# Nanobody variants against a bacterial DUF4365 domain-containing protein

Target, a bacterial DUF4365 domain-containing protein: MGTLNEGSLHAALKEHYAQPGDDFEVPLDGFVIDIMRDRSGPAELLIEIQTSSFASMGSKLDRVLESHRVLLVHPIAVITVLERDGKRRKSPKRGSLLSIFDELVSMPTLLDHPNLTLDVVLVNATKRQEHDAKVRRGRGGWRTVDRRLDDIVETRRFGGVDDLASLLPAKLPAQFTTKDLADAMACRRDVAQQIAYCFRAAAIFDQIDRTRAGIIYRRTD

Starting nanobody, numbered sequentially along the chain: QVQLVESGGGVVQPGRSLRLSCAASGFSDSYGIMGWYRQAPGKQRELVASIFLGSGRTQYADSVKGRFTISRDNSKNTMYLQMNSLKPEDTAVYYCAREKGFGVPLDEGNFYWGQGTQVTVSS

All structures and binding effects described here are computed, not measured.

## CDR1 and the acidic patch

What happens to predicted binding when D29S is introduced?

Result: Predicted binding increases. Binder Asp29 has no consistent contact, whereas Ser29 grazes target Asp62 and Glu66, and neighbouring binder Ser30 gains backbone and side-chain hydrogen bonds to that glutamate. Removing a negative charge probably lets CDR1 settle against this acidic patch. This variant becomes the baseline, the best design so far, on which variants are built until one surpasses it.

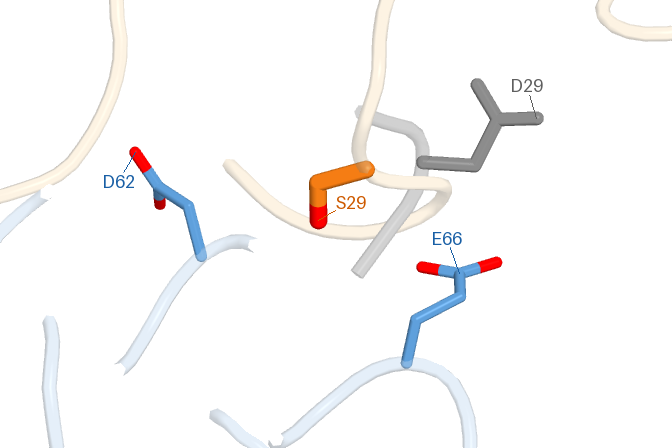
D29S near target Asp62 and Glu66, with the old side chain gray, the new one orange and target residues blue. Throughout, dashed lines are the polar contacts of just the one model drawn; a bond that most other predictions lack is treated as absent in the text.

## CDR2 and the flanking loops

Does R57Y+G101N favour or disfavour binding?

Result: It strongly disfavours predicted binding. In CDR2, Arg57 rests against target Val161 and hydrogen-bonds to the backbone of target Ala202, while Gly101 in CDR3 only brushes target Asp62. The variant cannot be placed reliably, so its contacts are unknown, and this pair alone cannot show which replacement is responsible.

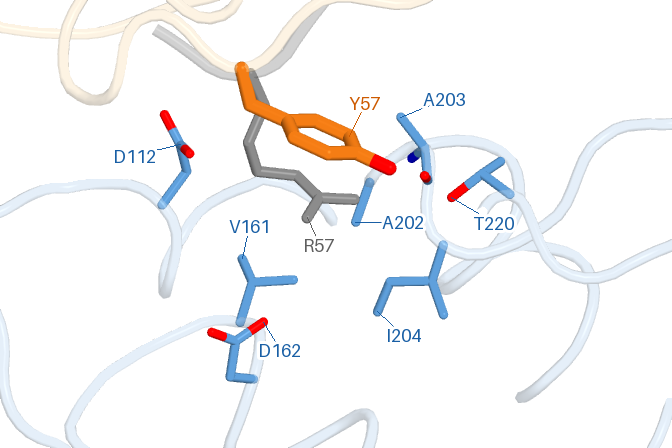
R57Y laid onto the baseline pose, near target Val161, Asp162 and Ala202.

Does R57L enhance binding to the target?

Result: No, it greatly reduces predicted binding. Changing binder Arg57 alone is enough to leave no dependable model of the complex. Leucine offers hydrocarbon surface but cannot donate a side-chain hydrogen bond to target Ala202, suggesting that arginine's long reach and charged tip matter.

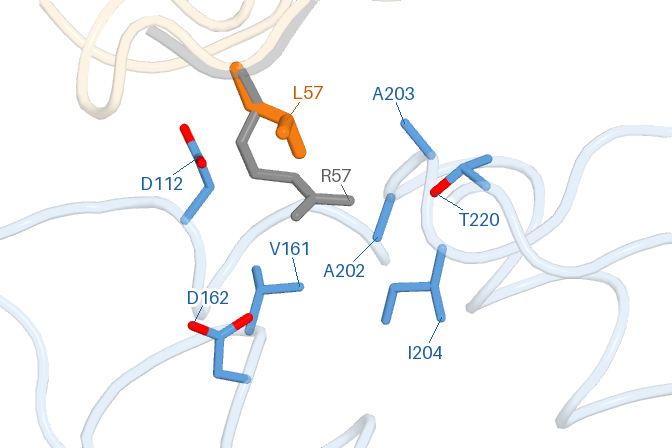
R57L laid onto the baseline pose, near target Val161 and Ala202.

Is Q59N+L106F a stronger binder than the baseline, or a weaker one?

Result: A weaker one, as modelled. Binder Gln59 lies against target Ala203 and hydrogen-bonds to target Asp206; the shorter asparagine hardly reaches either. In CDR3, Phe106 keeps leucine's contact with target Ala201 but loses target Pro108 and the backbone hydrogen bond to target Tyr197. Binder Pro105 gains contact with that tyrosine, while binder Ser30 loses both bonds to target Glu66. Either replacement could account for the decline.

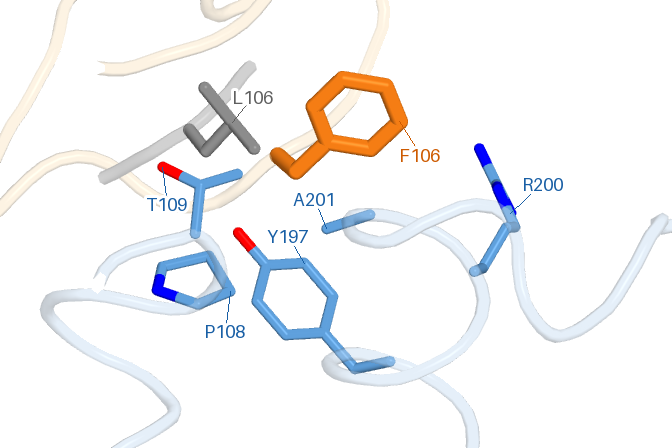
L106F near target Pro108, Tyr197 and Ala201.

Might S28N+S29R+S30H be expected to bind more poorly?

Result: Yes, poorer binding is expected. In CDR1, His30 leans on target Glu66 without serine's hydrogen bonds, Asn28 loses its light contacts, and Arg29 merely skims target Asp62. A positive charge near acidic residues thus does not guarantee a salt bridge. Farther away, hydrogen bonds to target Asp206 and Tyr197 disappear, as does the salt bridge between the binder's own Asp62 and target Arg218, hinting that the whole nanobody shifts.

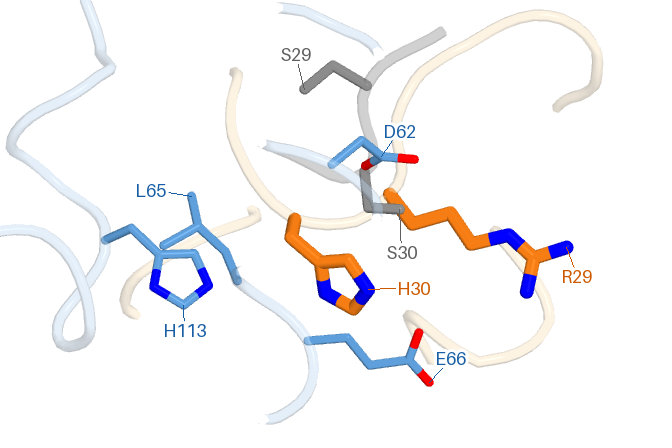
S30H and S29R near target Asp62, Glu66 and His113, with the old binder laid onto the new pose.

With R57V, would the binder hold the target more firmly?

Result: No, it is predicted to hold far less firmly. No trustworthy bound arrangement emerges. Short, branched valine presumably cannot reproduce binder Arg57's reach to target Val161, and it has no polar group for the backbone of target Ala202.

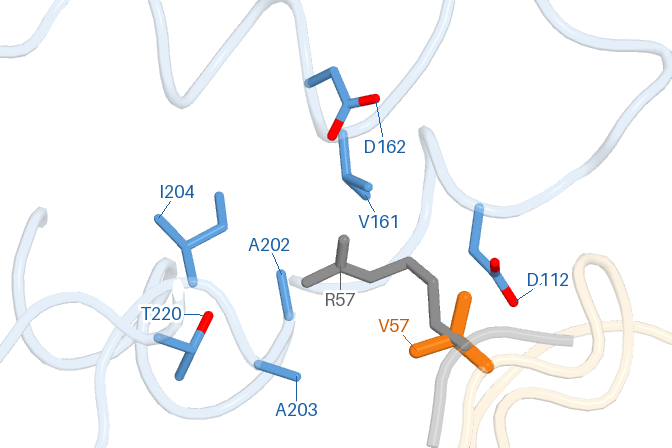
R57V near target Val161, Ala202 and Ala203.

What happens to binding with R57S+G101R?

Result: Predicted binding drops sharply. Again the complex is too uncertain for new contacts to be assigned. Serine is polar but probably too short to replace binder Arg57 against target Val161 and Ala202, and an arginine added in CDR3 does not compensate.

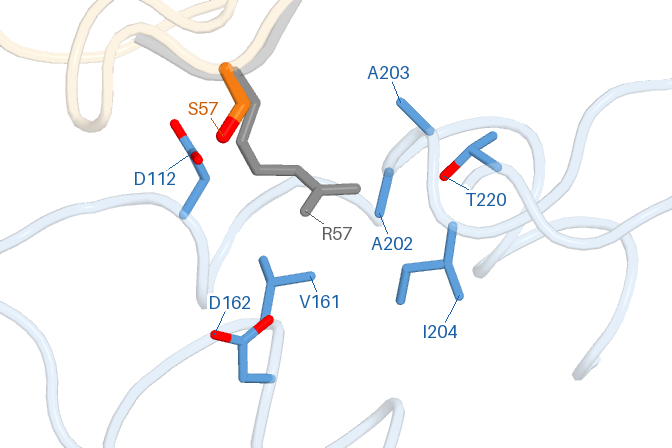
R57S laid onto the baseline pose, near target Val161 and Ala202.

Does G101R alone favour or disfavour binding?

Result: It disfavours computed binding. Binder position 101 exchanges a faint contact with target Asp62 for one with target Ser59. Binder Ser30 loses its bonds to target Glu66, and binder Arg57 trades its bond to target Ala202 for a salt bridge with target Asp162. Glycine's small size or flexibility may suit this loop. The loss is milder than with R57S+G101R, implicating R57S in that larger fall.

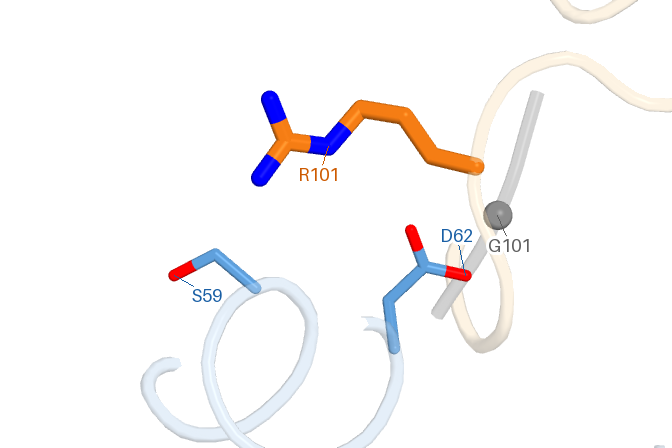
G101R near target Ser59 and Asp62.

Does Q59L enhance binding?

Result: No, it reduces predicted binding. Binder Leu59 preserves the packing against target Ala203 but cannot hydrogen-bond to target Asp206. Bonds from the binder's backbone to target Glu66 and Tyr197 also lapse. This CDR2 position appears to need a polar tip as well as bulk.

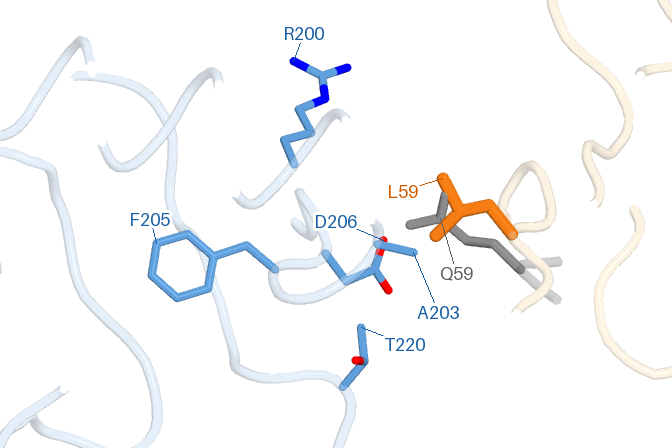
Q59L near target Ala203 and Asp206.

## Around target Asp112, His113 and Ala203

Is Y31T+F52L+L106P a stronger binder than the baseline, or a weaker one?

Result: A stronger one, by prediction. Yet each edited binder position loses contacts: Thr31 gives up tyrosine's packing against target His113 and Pro114, Leu52 keeps target Asp112, Ala202 and Ala203 but drops Thr109, and Pro106 has no stable partner.

The benefit may be indirect. Binder Arg57 exchanges its bond to target Ala202 for a salt bridge with target Asp162 and packing against target Ala203, while binder Gln59 gains a hydrogen bond to target Arg200. No single replacement can be credited, and all three enter the baseline.

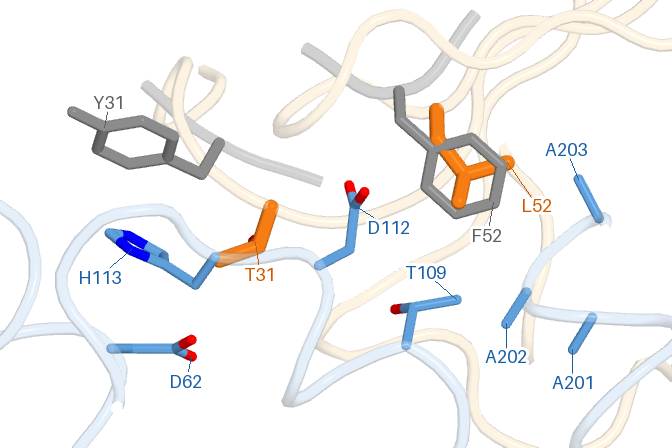
F52L and Y31T near target Thr109, Asp112, His113 and Ala202.

Might S28R+L52K bind more poorly?

Result: Yes, much poorer binding is expected. Binder Ser28 hydrogen-bonds to target Glu66 in the new baseline, whereas Arg28 only grazes it. Binder Lys52 meets the same residues as leucine, target Asp112, Ala202 and Ala203, without forming a salt bridge. An unpaired charge against two alanines may be costly, although that effect is not isolated. New hydrogen bonds elsewhere, to target Glu66 and Thr109, do not compensate.

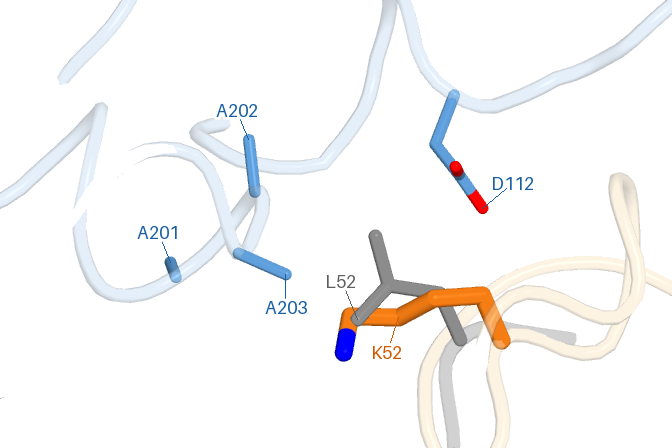
L52K near target Asp112, Ala202 and Ala203.

With S28T+Q59N, would the binder hold on more firmly?

Result: No, it is predicted to hold about as firmly as before. Binder Thr28 retains a hydroxyl and the bond to target Glu66. Binder Asn59 loses glutamine's bonds to target Phe205 and Asp206 but bonds to both the backbone and side chain of target Arg200, and binder Arg57 gains a bond to target Thr220. Asparagine seems tolerable in this setting, but neither replacement is kept.

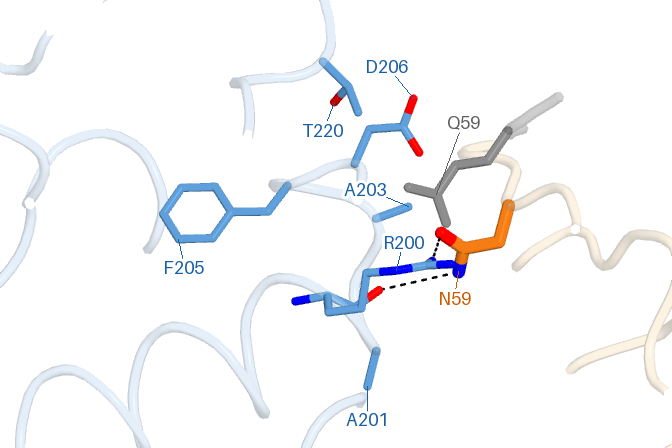
Q59N near target Arg200, Ala203 and Asp206.

What happens to binding when S28I+G54L is introduced?

Result: Predicted binding decreases. Binder Ile28 loses serine's hydrogen bond to target Glu66. In CDR2, Leu54 lies against target His113 and Pro114 but forfeits glycine's backbone bond to target Asp112. Together, these losses appear to outweigh both the added packing and a new salt bridge between binder Glu99 and target Arg200.

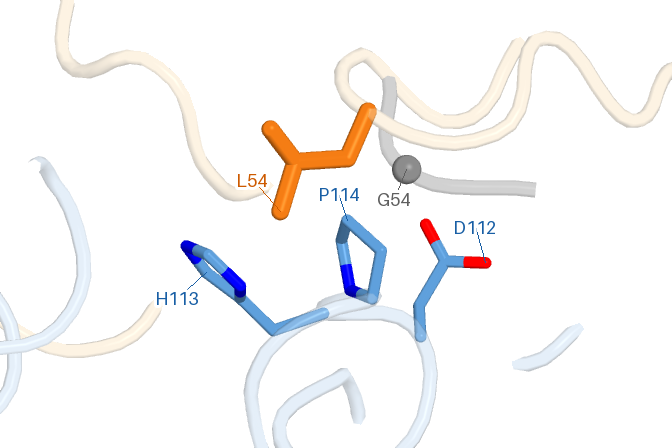
G54L near target Asp112, His113 and Pro114.

## CDR3 and its neighbouring loops

Does T31Y+P105G favour or disfavour binding?

Result: It favours predicted binding. Restored binder Tyr31 lies against target His113 and Pro114, where threonine made little contact. Binder Gly105 gives up proline's packing against target Tyr197. Elsewhere in CDR3, Glu99 bonds to target Thr109, Pro106 meets target Ala201, and Phe102 trades packing against target Leu61 and Asp62 for His113. The broad tyrosine ring plausibly helps, but the replacements are not separated, and both enter the baseline.

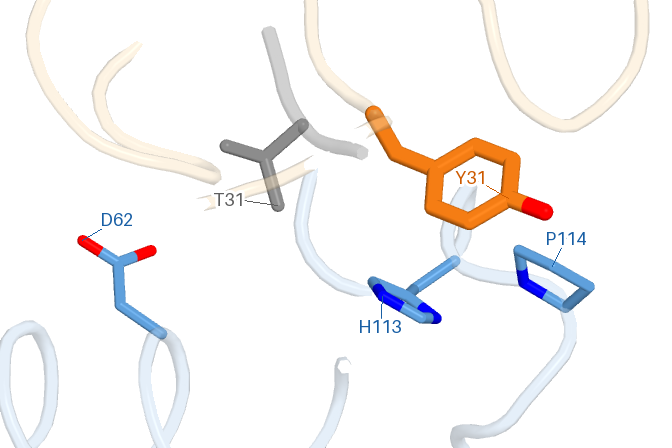
T31Y near target Asp62, His113 and Pro114.

Does I33Y+G105P enhance binding?

Result: Yes, it enhances predicted binding. Binder Tyr33 touches target Thr109 more lightly than isoleucine does, so its own contacts do not explain the gain. Restored binder Pro105 rests against target Ser106, whereas glycine only skims target Pro108 and Thr109. Binder Glu99 adds packing against target Thr109, and binder Phe102 against target Gly58 and Leu61. Proline may stiffen CDR3, or tyrosine may support it. Both are carried forward.

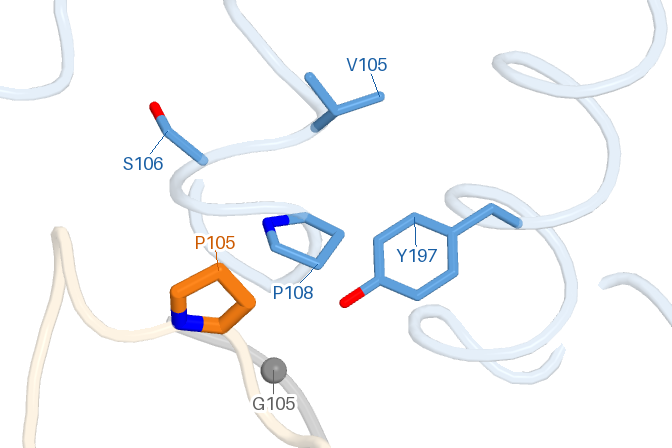
G105P near target Ser106, Pro108 and Tyr197.

Is Q59H+F102S a stronger binder than the baseline, or a weaker one?

Result: A far weaker one, as computed. Binder Phe102 sits among target Gly58, Leu61, Asp62, Leu65, Met107, Leu110 and His113. Serine keeps only the Met107 packing, though it adds a side-chain hydrogen bond to target Asp62. Binder His59 retains a bond to target Asp206 but loses those to the backbones of target Arg200 and Phe205. Vacating the largely hydrophobic pocket is probably costly, although Q59H may contribute too.

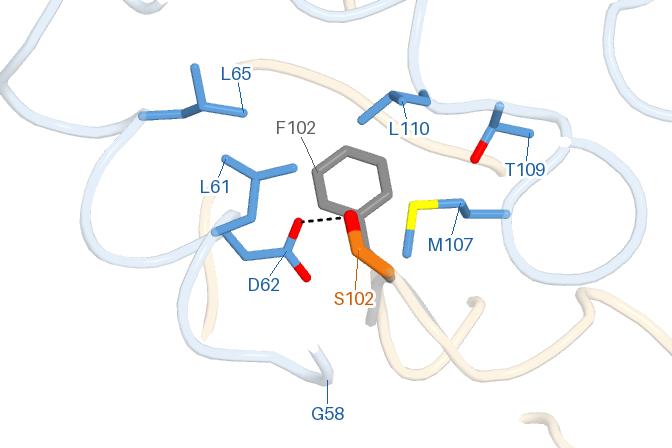
F102S near target Leu61, Asp62, Leu65, Met107 and Leu110.

Might L52G+R57I+T58K bind more poorly?

Result: Yes, far poorer binding is expected. In the baseline CDR2, Leu52 contacts target Asp112 and Ala202, Arg57 engages target Val161, Asp162 and Ala203, and Thr58 brushes that last alanine. The variant has no reliable placement. This matches every other variant lacking Arg57, although removing leucine and adding lysine may also hurt.

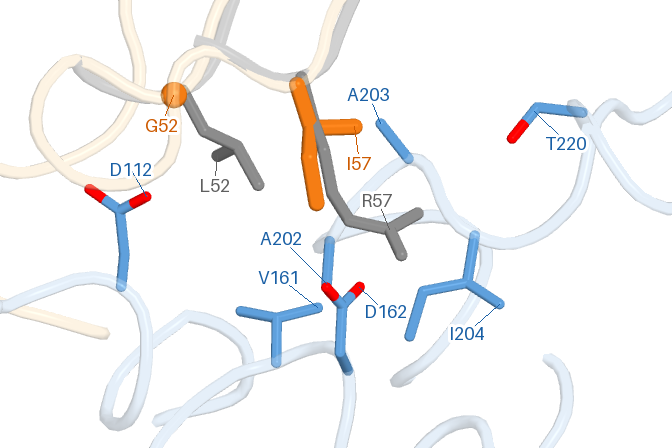
R57I and L52G near target Asp112, Val161, Asp162 and Ala203.

## The whole interface

The best design carries D29S+I33Y+F52L+L106P, with Tyr31 and Pro105 restored, and is predicted to bind far better than the start.

Its sequence: QVQLVESGGGVVQPGRSLRLSCAASGFSSSYGYMGWYRQAPGKQRELVASILLGSGRTQYADSVKGRFTISRDNSKNTMYLQMNSLKPEDTAVYYCAREKGFGVPPDEGNFYWGQGTQVTVSS

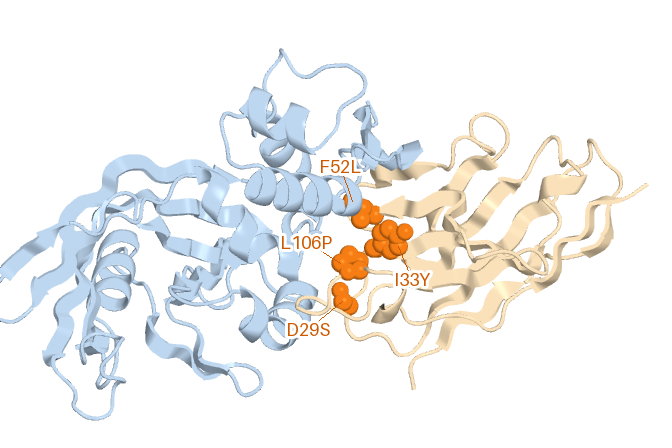
The final complex, with the target pale blue, the binder pale orange and side chains that differ from the start as orange spheres.

The predictions most clearly favour arginine at binder position 57, where it pairs with target Asp162 and bonds to the backbone of target Ala203. Around it in CDR2, they favour a polar amide at 59, a hydrophobic residue at 52, and Gly54 and Ser55 bonding to target Asp112.

In CDR3, they favour phenylalanine at 102 for the target's leucine- and methionine-lined pocket, with glycine at 101. In CDR1, they favour small hydroxyl-bearing residues at 28 to 30 near target Glu66, and tyrosine at 31 against target His113 and Pro114. Only the preferences at 29, 57, 59 and 101 rest on single replacements; the others are inferred from combined changes or modelled contacts.

The predictions argue against replacing binder Arg57, placing an acid at 29, making 59 nonpolar or shrinking 102. They also give no support to adding positive charge at 28, 29, 52 or 101 merely because acidic target residues lie nearby.